Client: My target is a PepSY domain-containing protein from Bacillales: MAFTPPEIGHAAVDQQLTAQKTISKEEAKEIAQKQVKGRVLYVDLDRDDGVLKYEVIILTDKDQVYEVEINANTGQVIKVEQEND

The starting nanobody is: AVQLQASGGGFVQPGGSLRLSCAASGFTFSSYSMGWFRQAPGKEREFVSAIKKSNGNTYYADSVKGRFTISRDNSKNTVYLQMNSLRAEDTATYYCAATSFNAVGPHTVLLFKYWGQGTQVTVSS

Backbone model:
Amino acid sequence: MAFTPPEIGHAAVDQQLTAQKTISKEEAKEIAQKQVKGRVLYVDLDRDDGVLKYEVIILTDKDQVYEVEINANTGQVIKVEQEND
Amino acid sequence: AVQLQASGGGFVQPGGSLRLSCAASGFTFSSYSMGWFRQAPGKEREFVSAIKKSNGNTYYADSVKGRFTISRDNSKNTVYLQMNSLRAEDTATYYCAATSFNAVGPHTVLLFKYWGQGTQVTVSS
Repeated sequence: MAFTPPEIGHAAVDQQLTAQKTISKEEAKEIAQKQVKGRVLYVDLDRDDGVLKYEVIILTDKDQVYEVEINANTGQVIKVEQEND
Repeated sequence: AVQLQASGGGFVQPGGSLRLSCAASGFTFSSYSMGWFRQAPGKEREFVSAIKKSNGNTYYADSVKGRFTISRDNSKNTVYLQMNSLRAEDTATYYCAATSFNAVGPHTVLLFKYWGQGTQVTVSS
């Protein structure tokens, strides 16, 4: 079979798929729970300073609340912040 | 000490407008997301609106979308709620609140650590 990549539209589709690739909400929860052991209360997906990120709120068994920010394209943990008080 | 001082409530006819203000002190205002909640007698406190600290994105309960507008002025340490097209079901005590987290929206009441004492809004037919 001659490999003809799908037409020029297929190449554009590959670029579009790559540009839209994000980790799932479930992957973000798993990543966050590796950082902070607890129950996920809330997840937001938002763009801030050009970075698409998940913001995952976790309640620990010691009743502390954390926010874990995760790059939605790479899965890299950006920040872990405990509630200020 | 942290203080959130809500004001601007009152009596208004259906279809009228009010603007609520909430002046904050005792914390770095620009580092907090701000929210408005309301509670009518016999009901649970419900989310109305929030504005994110990081980018100023706004969130609204479905019941108020298109009628209410949240805004903030970091130079005055103040968050506002412009309420237009008011209805009887908007009658409640309105509370402003603050959280140090970015993640805000419906169902985030547990994230808000600081609370004002509230201002009464009564929409009478």

How does it sit?

Consultant: All structures and binding effects here come from computation, with nothing measured at the bench. The nanobody lies across the target's acidic strands. In its CDR2, Lys52 forms salt bridges with target Asp44, Asp46 and Glu55. In its CDR3, Phe101 rests on a patch including target Ile57, Val65 and Tyr66, while the backbone of the next two residues hydrogen-bonds to target Glu67. Numbering is sequential along each chain, not by an antibody scheme.

Client: What does A103N/H107D/T108G do in CDR3?

Consultant: It comes out ahead in the prediction and becomes the incumbent. Asn103 keeps alanine's backbone bond to target Glu67 and adds a hydrogen bond to the target's Glu55 backbone. Asp107 gains a hydrogen bond to target Tyr42, while Gly108 gives up threonine's packing there. This variant alone cannot apportion the credit.

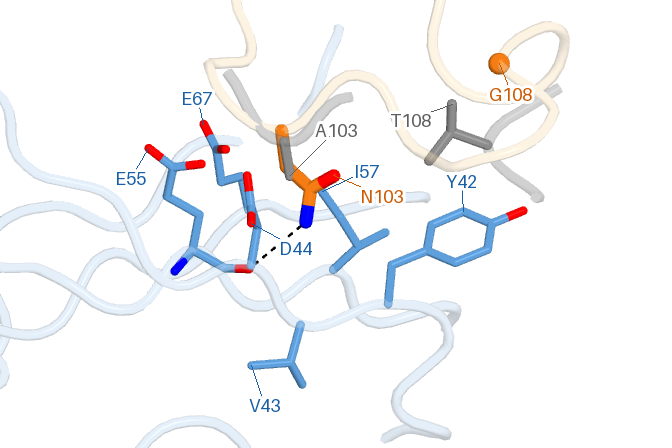
A103N and T108G, with old side chains gray, new ones orange, and target residues, including Tyr42, Glu55 and Glu67, blue. Each close-up shows one of several predicted models, with close polar atoms joined by dashes; the text follows the consensus of the predictions, so the two can differ.

Client: And adding G56D/S100V?

Consultant: The pair is predicted to strengthen binding and is carried forward. In CDR2, position 56 makes no lasting target contact either way. In CDR3, Val100 trades serine's hydrogen bonds to target Glu81 and Glu83 for packing against Glu81. Glutamate's nonpolar stem may suit valine, though Asp56 could also contribute.

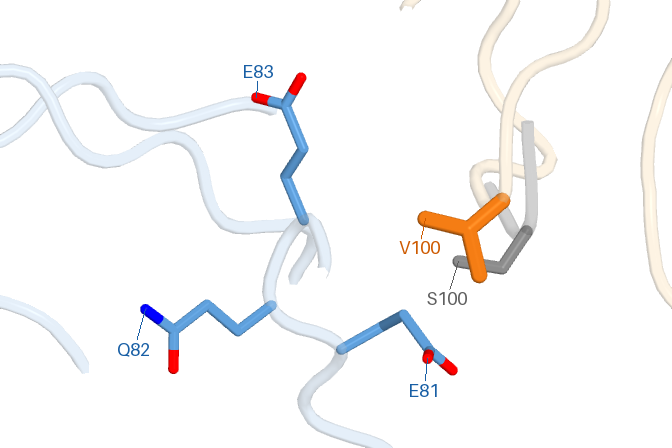
S100V beside target Glu81, Gln82 and Glu83.

Client: What about P106V?

Consultant: It comes out about level in the prediction, so the incumbent stays. This CDR3 proline leans on target Tyr42, whereas valine finds no steady partner, suggesting that this particular contact is dispensable.

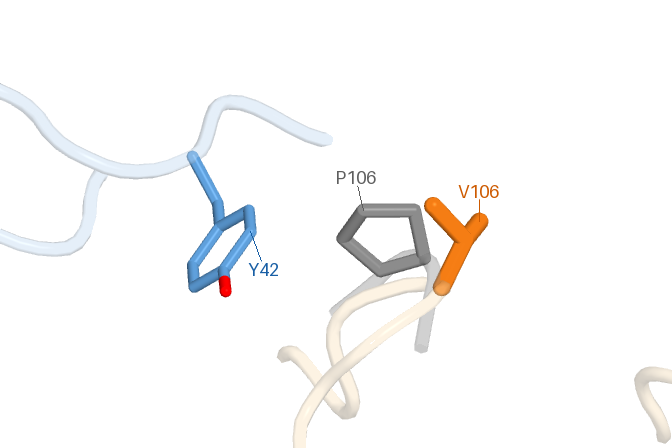
P106V beside target Tyr42.

Client: What if N103A restores the alanine?

Consultant: That is predicted to weaken binding. Alanine packs against target Tyr42 and Ile57 and keeps the Glu67 bond, but its methyl group cannot hydrogen-bond to the target's Glu55 backbone. That bond probably contributes to asparagine's advantage.

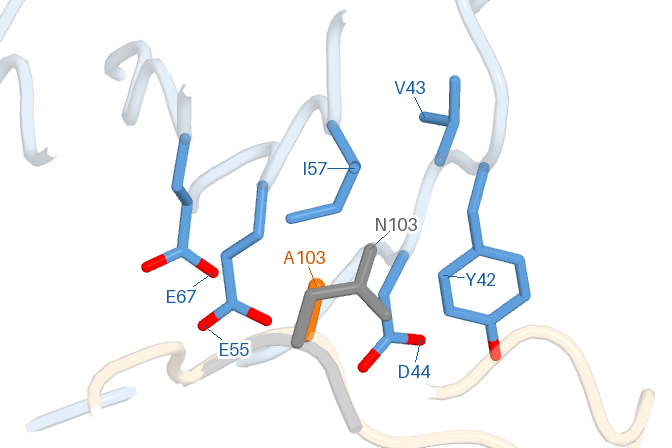
N103A among target Tyr42, Glu55, Ile57 and Glu67.

Client: How does F101I fare?

Consultant: It falls behind in the prediction. Isoleucine still touches target Val65, Glu67 and Glu83, but loses Ile57, Tyr66, Glu81 and Gln82. New hydrogen bonds from neighbouring binder residues apparently cannot replace the broad aromatic ring.

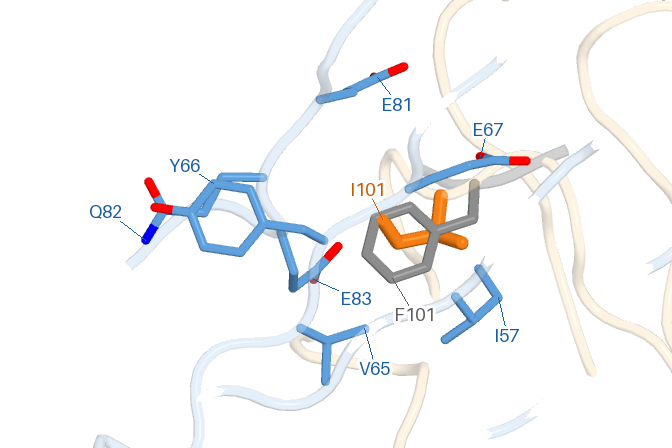
F101I against target Ile57, Val65, Tyr66 and their neighbours.

Client: And L111R, further along CDR3?

Consultant: Predicted binding weakens. Leucine sits against target Tyr42 and Ile57, while arginine only grazes target Glu83. Even on an acidic target, positive charge seems a poor exchange for hydrophobic packing.

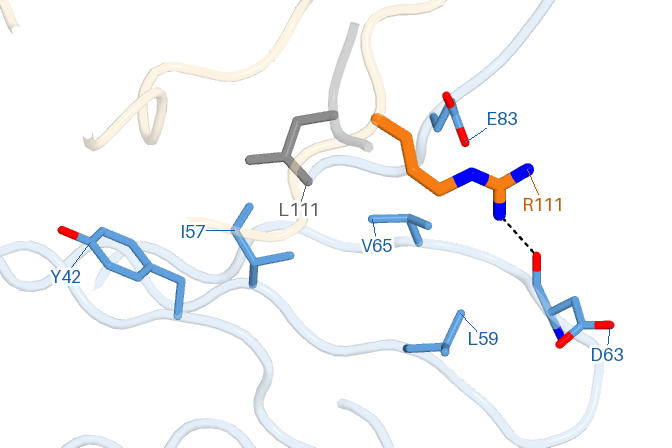
L111R near target Tyr42, Ile57 and Glu83.

Client: What happens with V100S/L111R?

Consultant: This variant comes out far behind in the prediction. Ser100 hydrogen-bonds to target Glu81 instead of packing against it, and Arg111 touches target Tyr42 but not Ile57. The drop exceeds that of L111R alone, suggesting that Val100 matters.

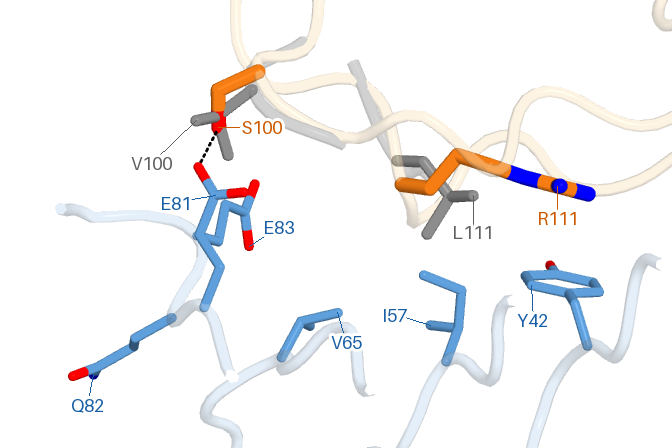
V100S/L111R with target Tyr42, Ile57, Glu81 and Glu83.

Client: How about S54E/N57K/K113T?

Consultant: It is predicted to weaken binding greatly. In the incumbent, CDR2's Ser54 lies near target Asp48 and its Asn57 hydrogen-bonds to target Asp46, while CDR3's Lys113 engages target Asn84 and Asp85. The variant cannot be placed reliably, so repulsion between the new glutamate and target Asp48 is only a possibility.

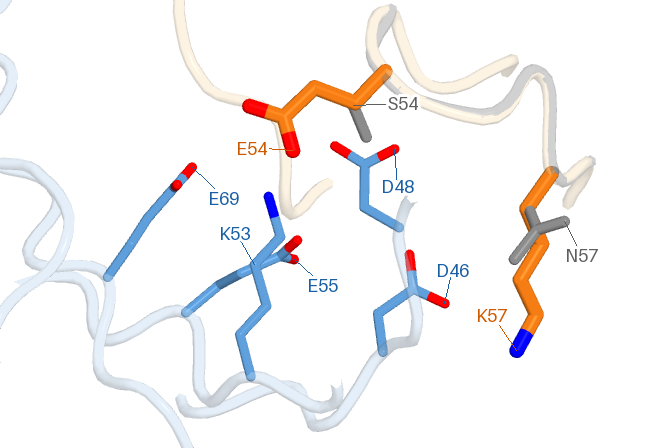
S54E and N57K laid onto the earlier design's pose, near target Asp46, Asp48 and Lys53.

Client: And F101I/N103R/K113S?

Consultant: It lands far behind in the prediction, with no trustworthy arrangement on the target. The mutations remove the binder's Phe101 ring, the asparagine that bonds to target Glu55, and the lysine beside target Asp85. Their separate costs are unresolved.

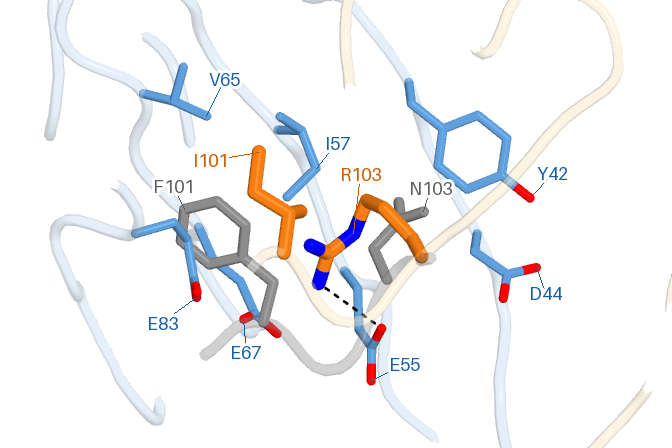
F101I and N103R with target Glu55, Ile57, Val65 and Glu67.

Client: What does G105P do?

Consultant: It comes out ahead in the prediction and joins the incumbent. Glycine only brushes target Tyr42, whereas proline packs against it. Binder Asp107 also settles against that ring as Pro106 leaves it. Proline supplies nonpolar surface and may also stiffen CDR3 in a useful shape.

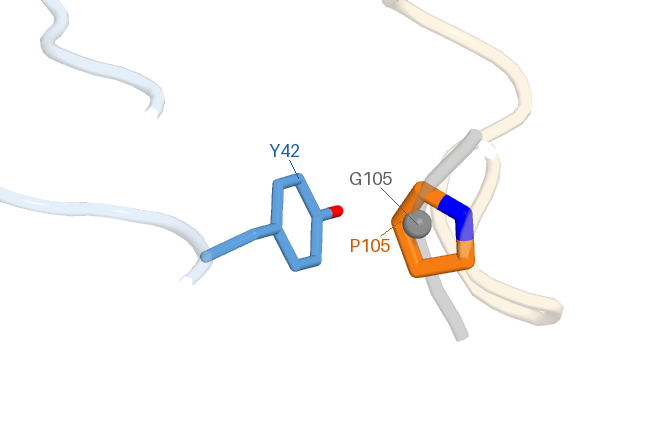
G105P beside target Tyr42.

Client: What about K52H/N55F/N102Y?

Consultant: Predicted binding weakens sharply. Binder Lys52 normally pairs with the acidic cluster, Asn55 bonds to target Asp46 and the Arg47 backbone, and Asn102 bonds to target Glu69. Largely uncharged rings probably cannot sustain that network, but the variant's placement is too uncertain to read new contacts.

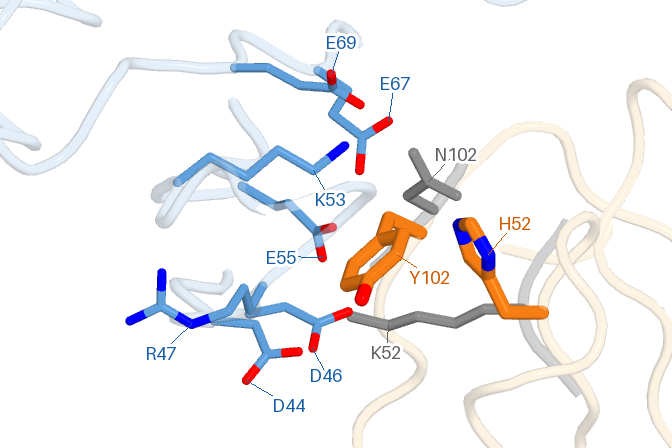
K52H and N102Y laid onto the earlier design's pose, near target Asp44, Asp46, Glu55 and Glu69.

Client: And V100F/P105Y?

Consultant: The prediction puts it far behind. Val100 fits against target Glu81 and Glu83, and Pro105 against target Tyr42. Large aromatics might crowd these sites or reshape the loop, though no dependable pose emerges to show either.

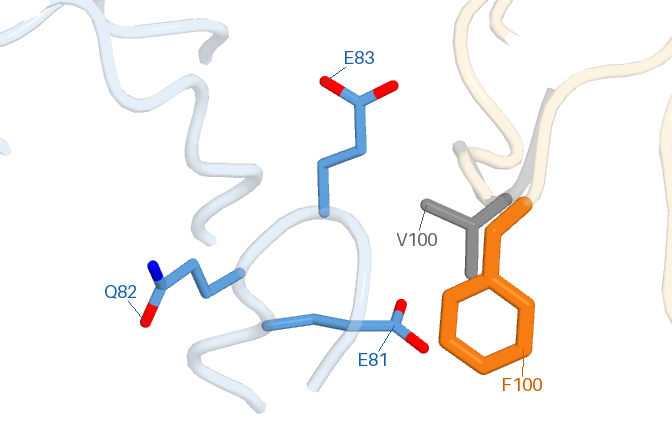
V100F beside target Glu81, Gln82 and Glu83.

Client: How does S54Y do in CDR2?

Consultant: It is predicted to weaken binding. Serine's hydrogen bond to target Asp48 gives way to tyrosine packing against target Asp48, Lys53 and Glu69. Tyrosine also hydrogen-bonds to Glu69, while binder Asn102 switches from that residue to target Glu55. The added bulk may disturb a better polar arrangement.

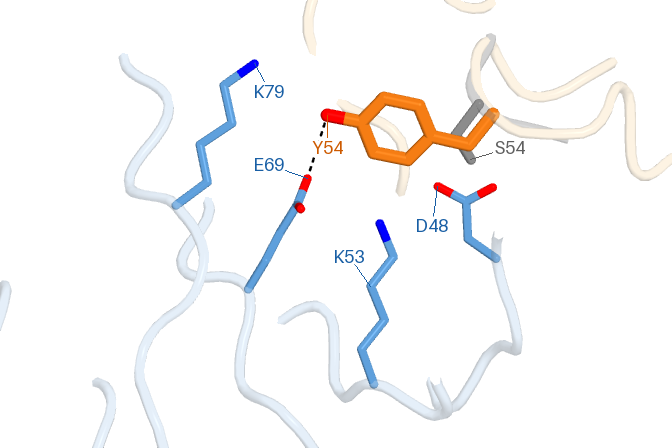
S54Y among target Asp48, Lys53, Glu69 and Lys79.

Client: What about V100S/N103A?

Consultant: It comes out far behind in the prediction. Ser100 scarcely reaches target Glu81 and Asn84, and Ala103 lacks the bond to target Glu55. Binder Asp107 and Leu111 also let go of target Tyr42, so the effect appears to spread along CDR3.

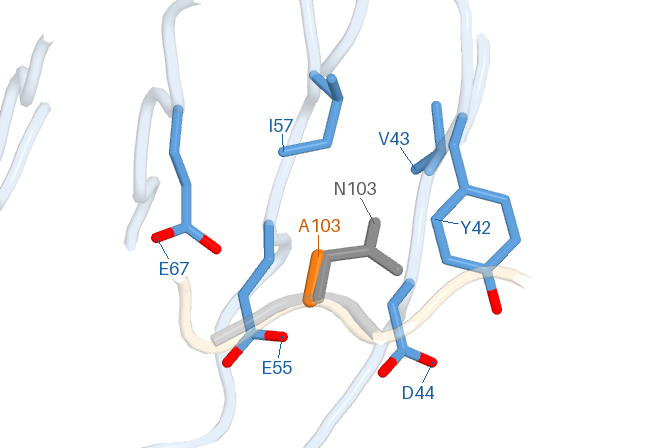
N103A, from the double mutation, near target Tyr42, Glu55 and Ile57.

Client: And N103A alone, now that Pro105 is present?

Consultant: Predicted binding weakens greatly, more than it did before. The bond to the target's Glu55 backbone disappears, and binder Asp107 and Leu111 again lose target Tyr42. This mutation is enough to cause those losses, suggesting that Asn103 helps organize the loop.

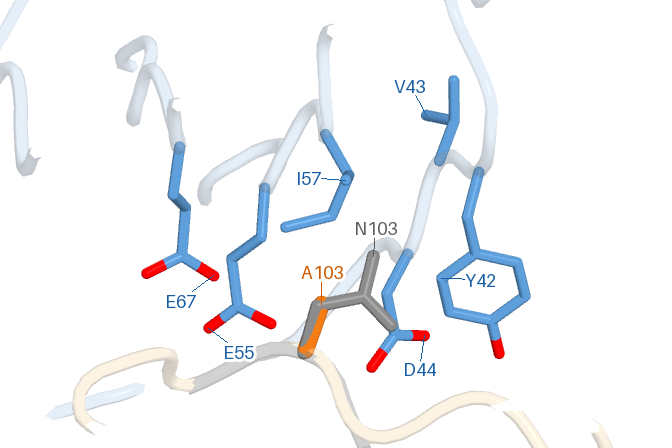
N103A with target Tyr42, Glu55, Ile57 and Glu67.

Client: What does V100S/N103A/L111I give?

Consultant: A variant far behind in the prediction. Ser100 swaps packing for hydrogen bonds to target Glu81 and the Asn84 backbone, and Ala103 again misses target Glu55. Ile111 only skims target Ile57, Val65 and Glu83, without leucine's hold on Tyr42. Isoleucine's branching may fit poorly, but the other mutations could explain the result.

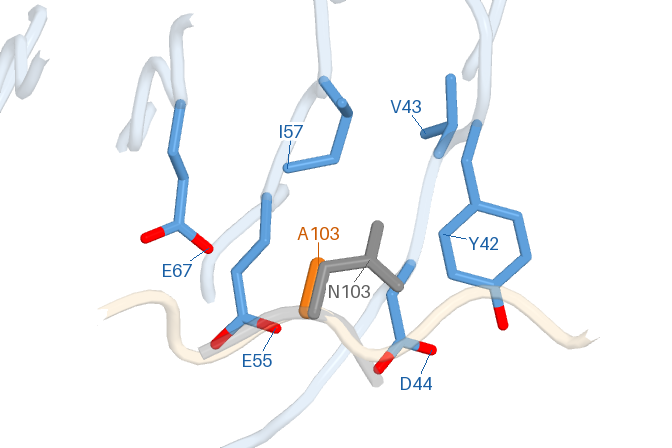
N103A, from the triple mutation, near target Tyr42, Glu55 and Glu67.

Client: How about N103L?

Consultant: It is predicted to weaken binding. Leucine packs widely, across target Tyr42, Val43, Asp44, Glu55 and Ile57, but loses the hydrogen bond to the Glu55 backbone. With both alanine and leucine trailing, asparagine's amide seems more valuable than nonpolar surface.

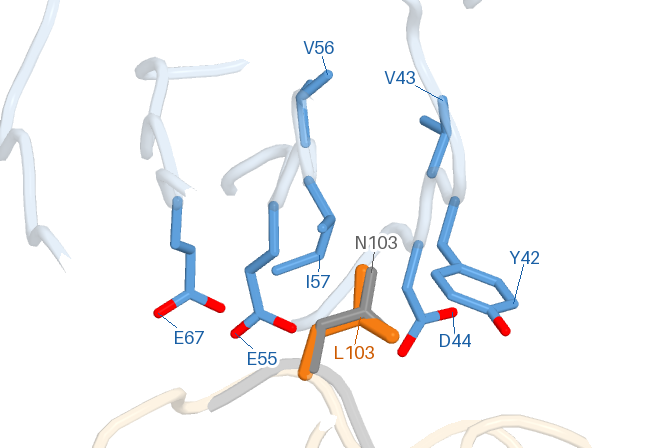
N103L among target Tyr42, Val43, Asp44, Glu55 and Ile57.

Client: And V100S/P105G/D107H?

Consultant: That drops far behind in the prediction. Ser100 hydrogen-bonds to target Glu81 and Glu83 in place of packing. Gly105 loses target Tyr42, and His107 still touches it but lacks Asp107's backbone hydrogen bond. A looser hold on Tyr42 plausibly contributes, although no mutation is isolated here.

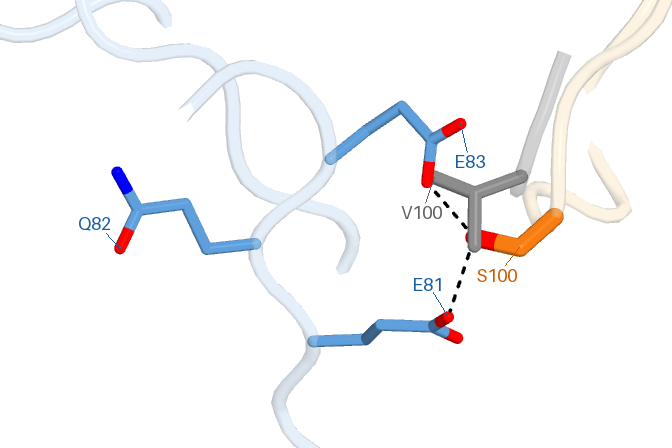
V100S beside target Glu81, Gln82 and Glu83.

Client: Which design is best overall?

Consultant: The incumbent carrying G56D/S100V/A103N/G105P/H107D/T108G, which comes out far ahead of the start in the prediction, with a confidently modelled interface. Its sequence is: AVQLQASGGGFVQPGGSLRLSCAASGFTFSSYSMGWFRQAPGKEREFVSAIKKSNDNTYYADSVKGRFTISRDNSKNTVYLQMNSLRAEDTATYYCAATVFNNVPPDGVLLFKYWGQGTQVTVSS

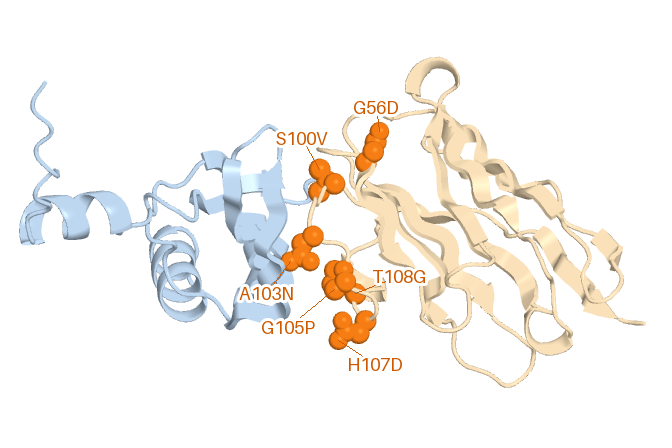
The whole final complex, with the target pale blue, the binder pale orange, and side chains that differ from the start as orange spheres.

Client: So what does this target want from a binder?

Consultant: In CDR2, the predictions favor a polar network: positively charged Lys52 against target Asp44, Asp46 and Glu55, with Ser54, Asn55 and Asn57 hydrogen-bonding to the target's aspartates.

In CDR3, they favor compact, nonpolar Val100 against target Glu81 and Glu83, and an aromatic ring at 101 over target Ile57, Val65 and Tyr66. Binder Asn102 and Asn103 hold target Glu67 through their backbones while their amides reach target Glu69 and the Glu55 backbone. Binder Pro105, Asp107 and Leu111 gather around target Tyr42, and binder Lys113 pairs with target Asp85.

Single mutations support the choices at binder positions 54, 101, 103, 105 and 111; the rest depend on combined mutations and contacts. The predictions argue against shrinking Phe101, making 103 nonpolar, putting arginine at 111, returning to serine at 100, or adding bulky rings to the polar network. Touching more of this target does not by itself improve predicted binding.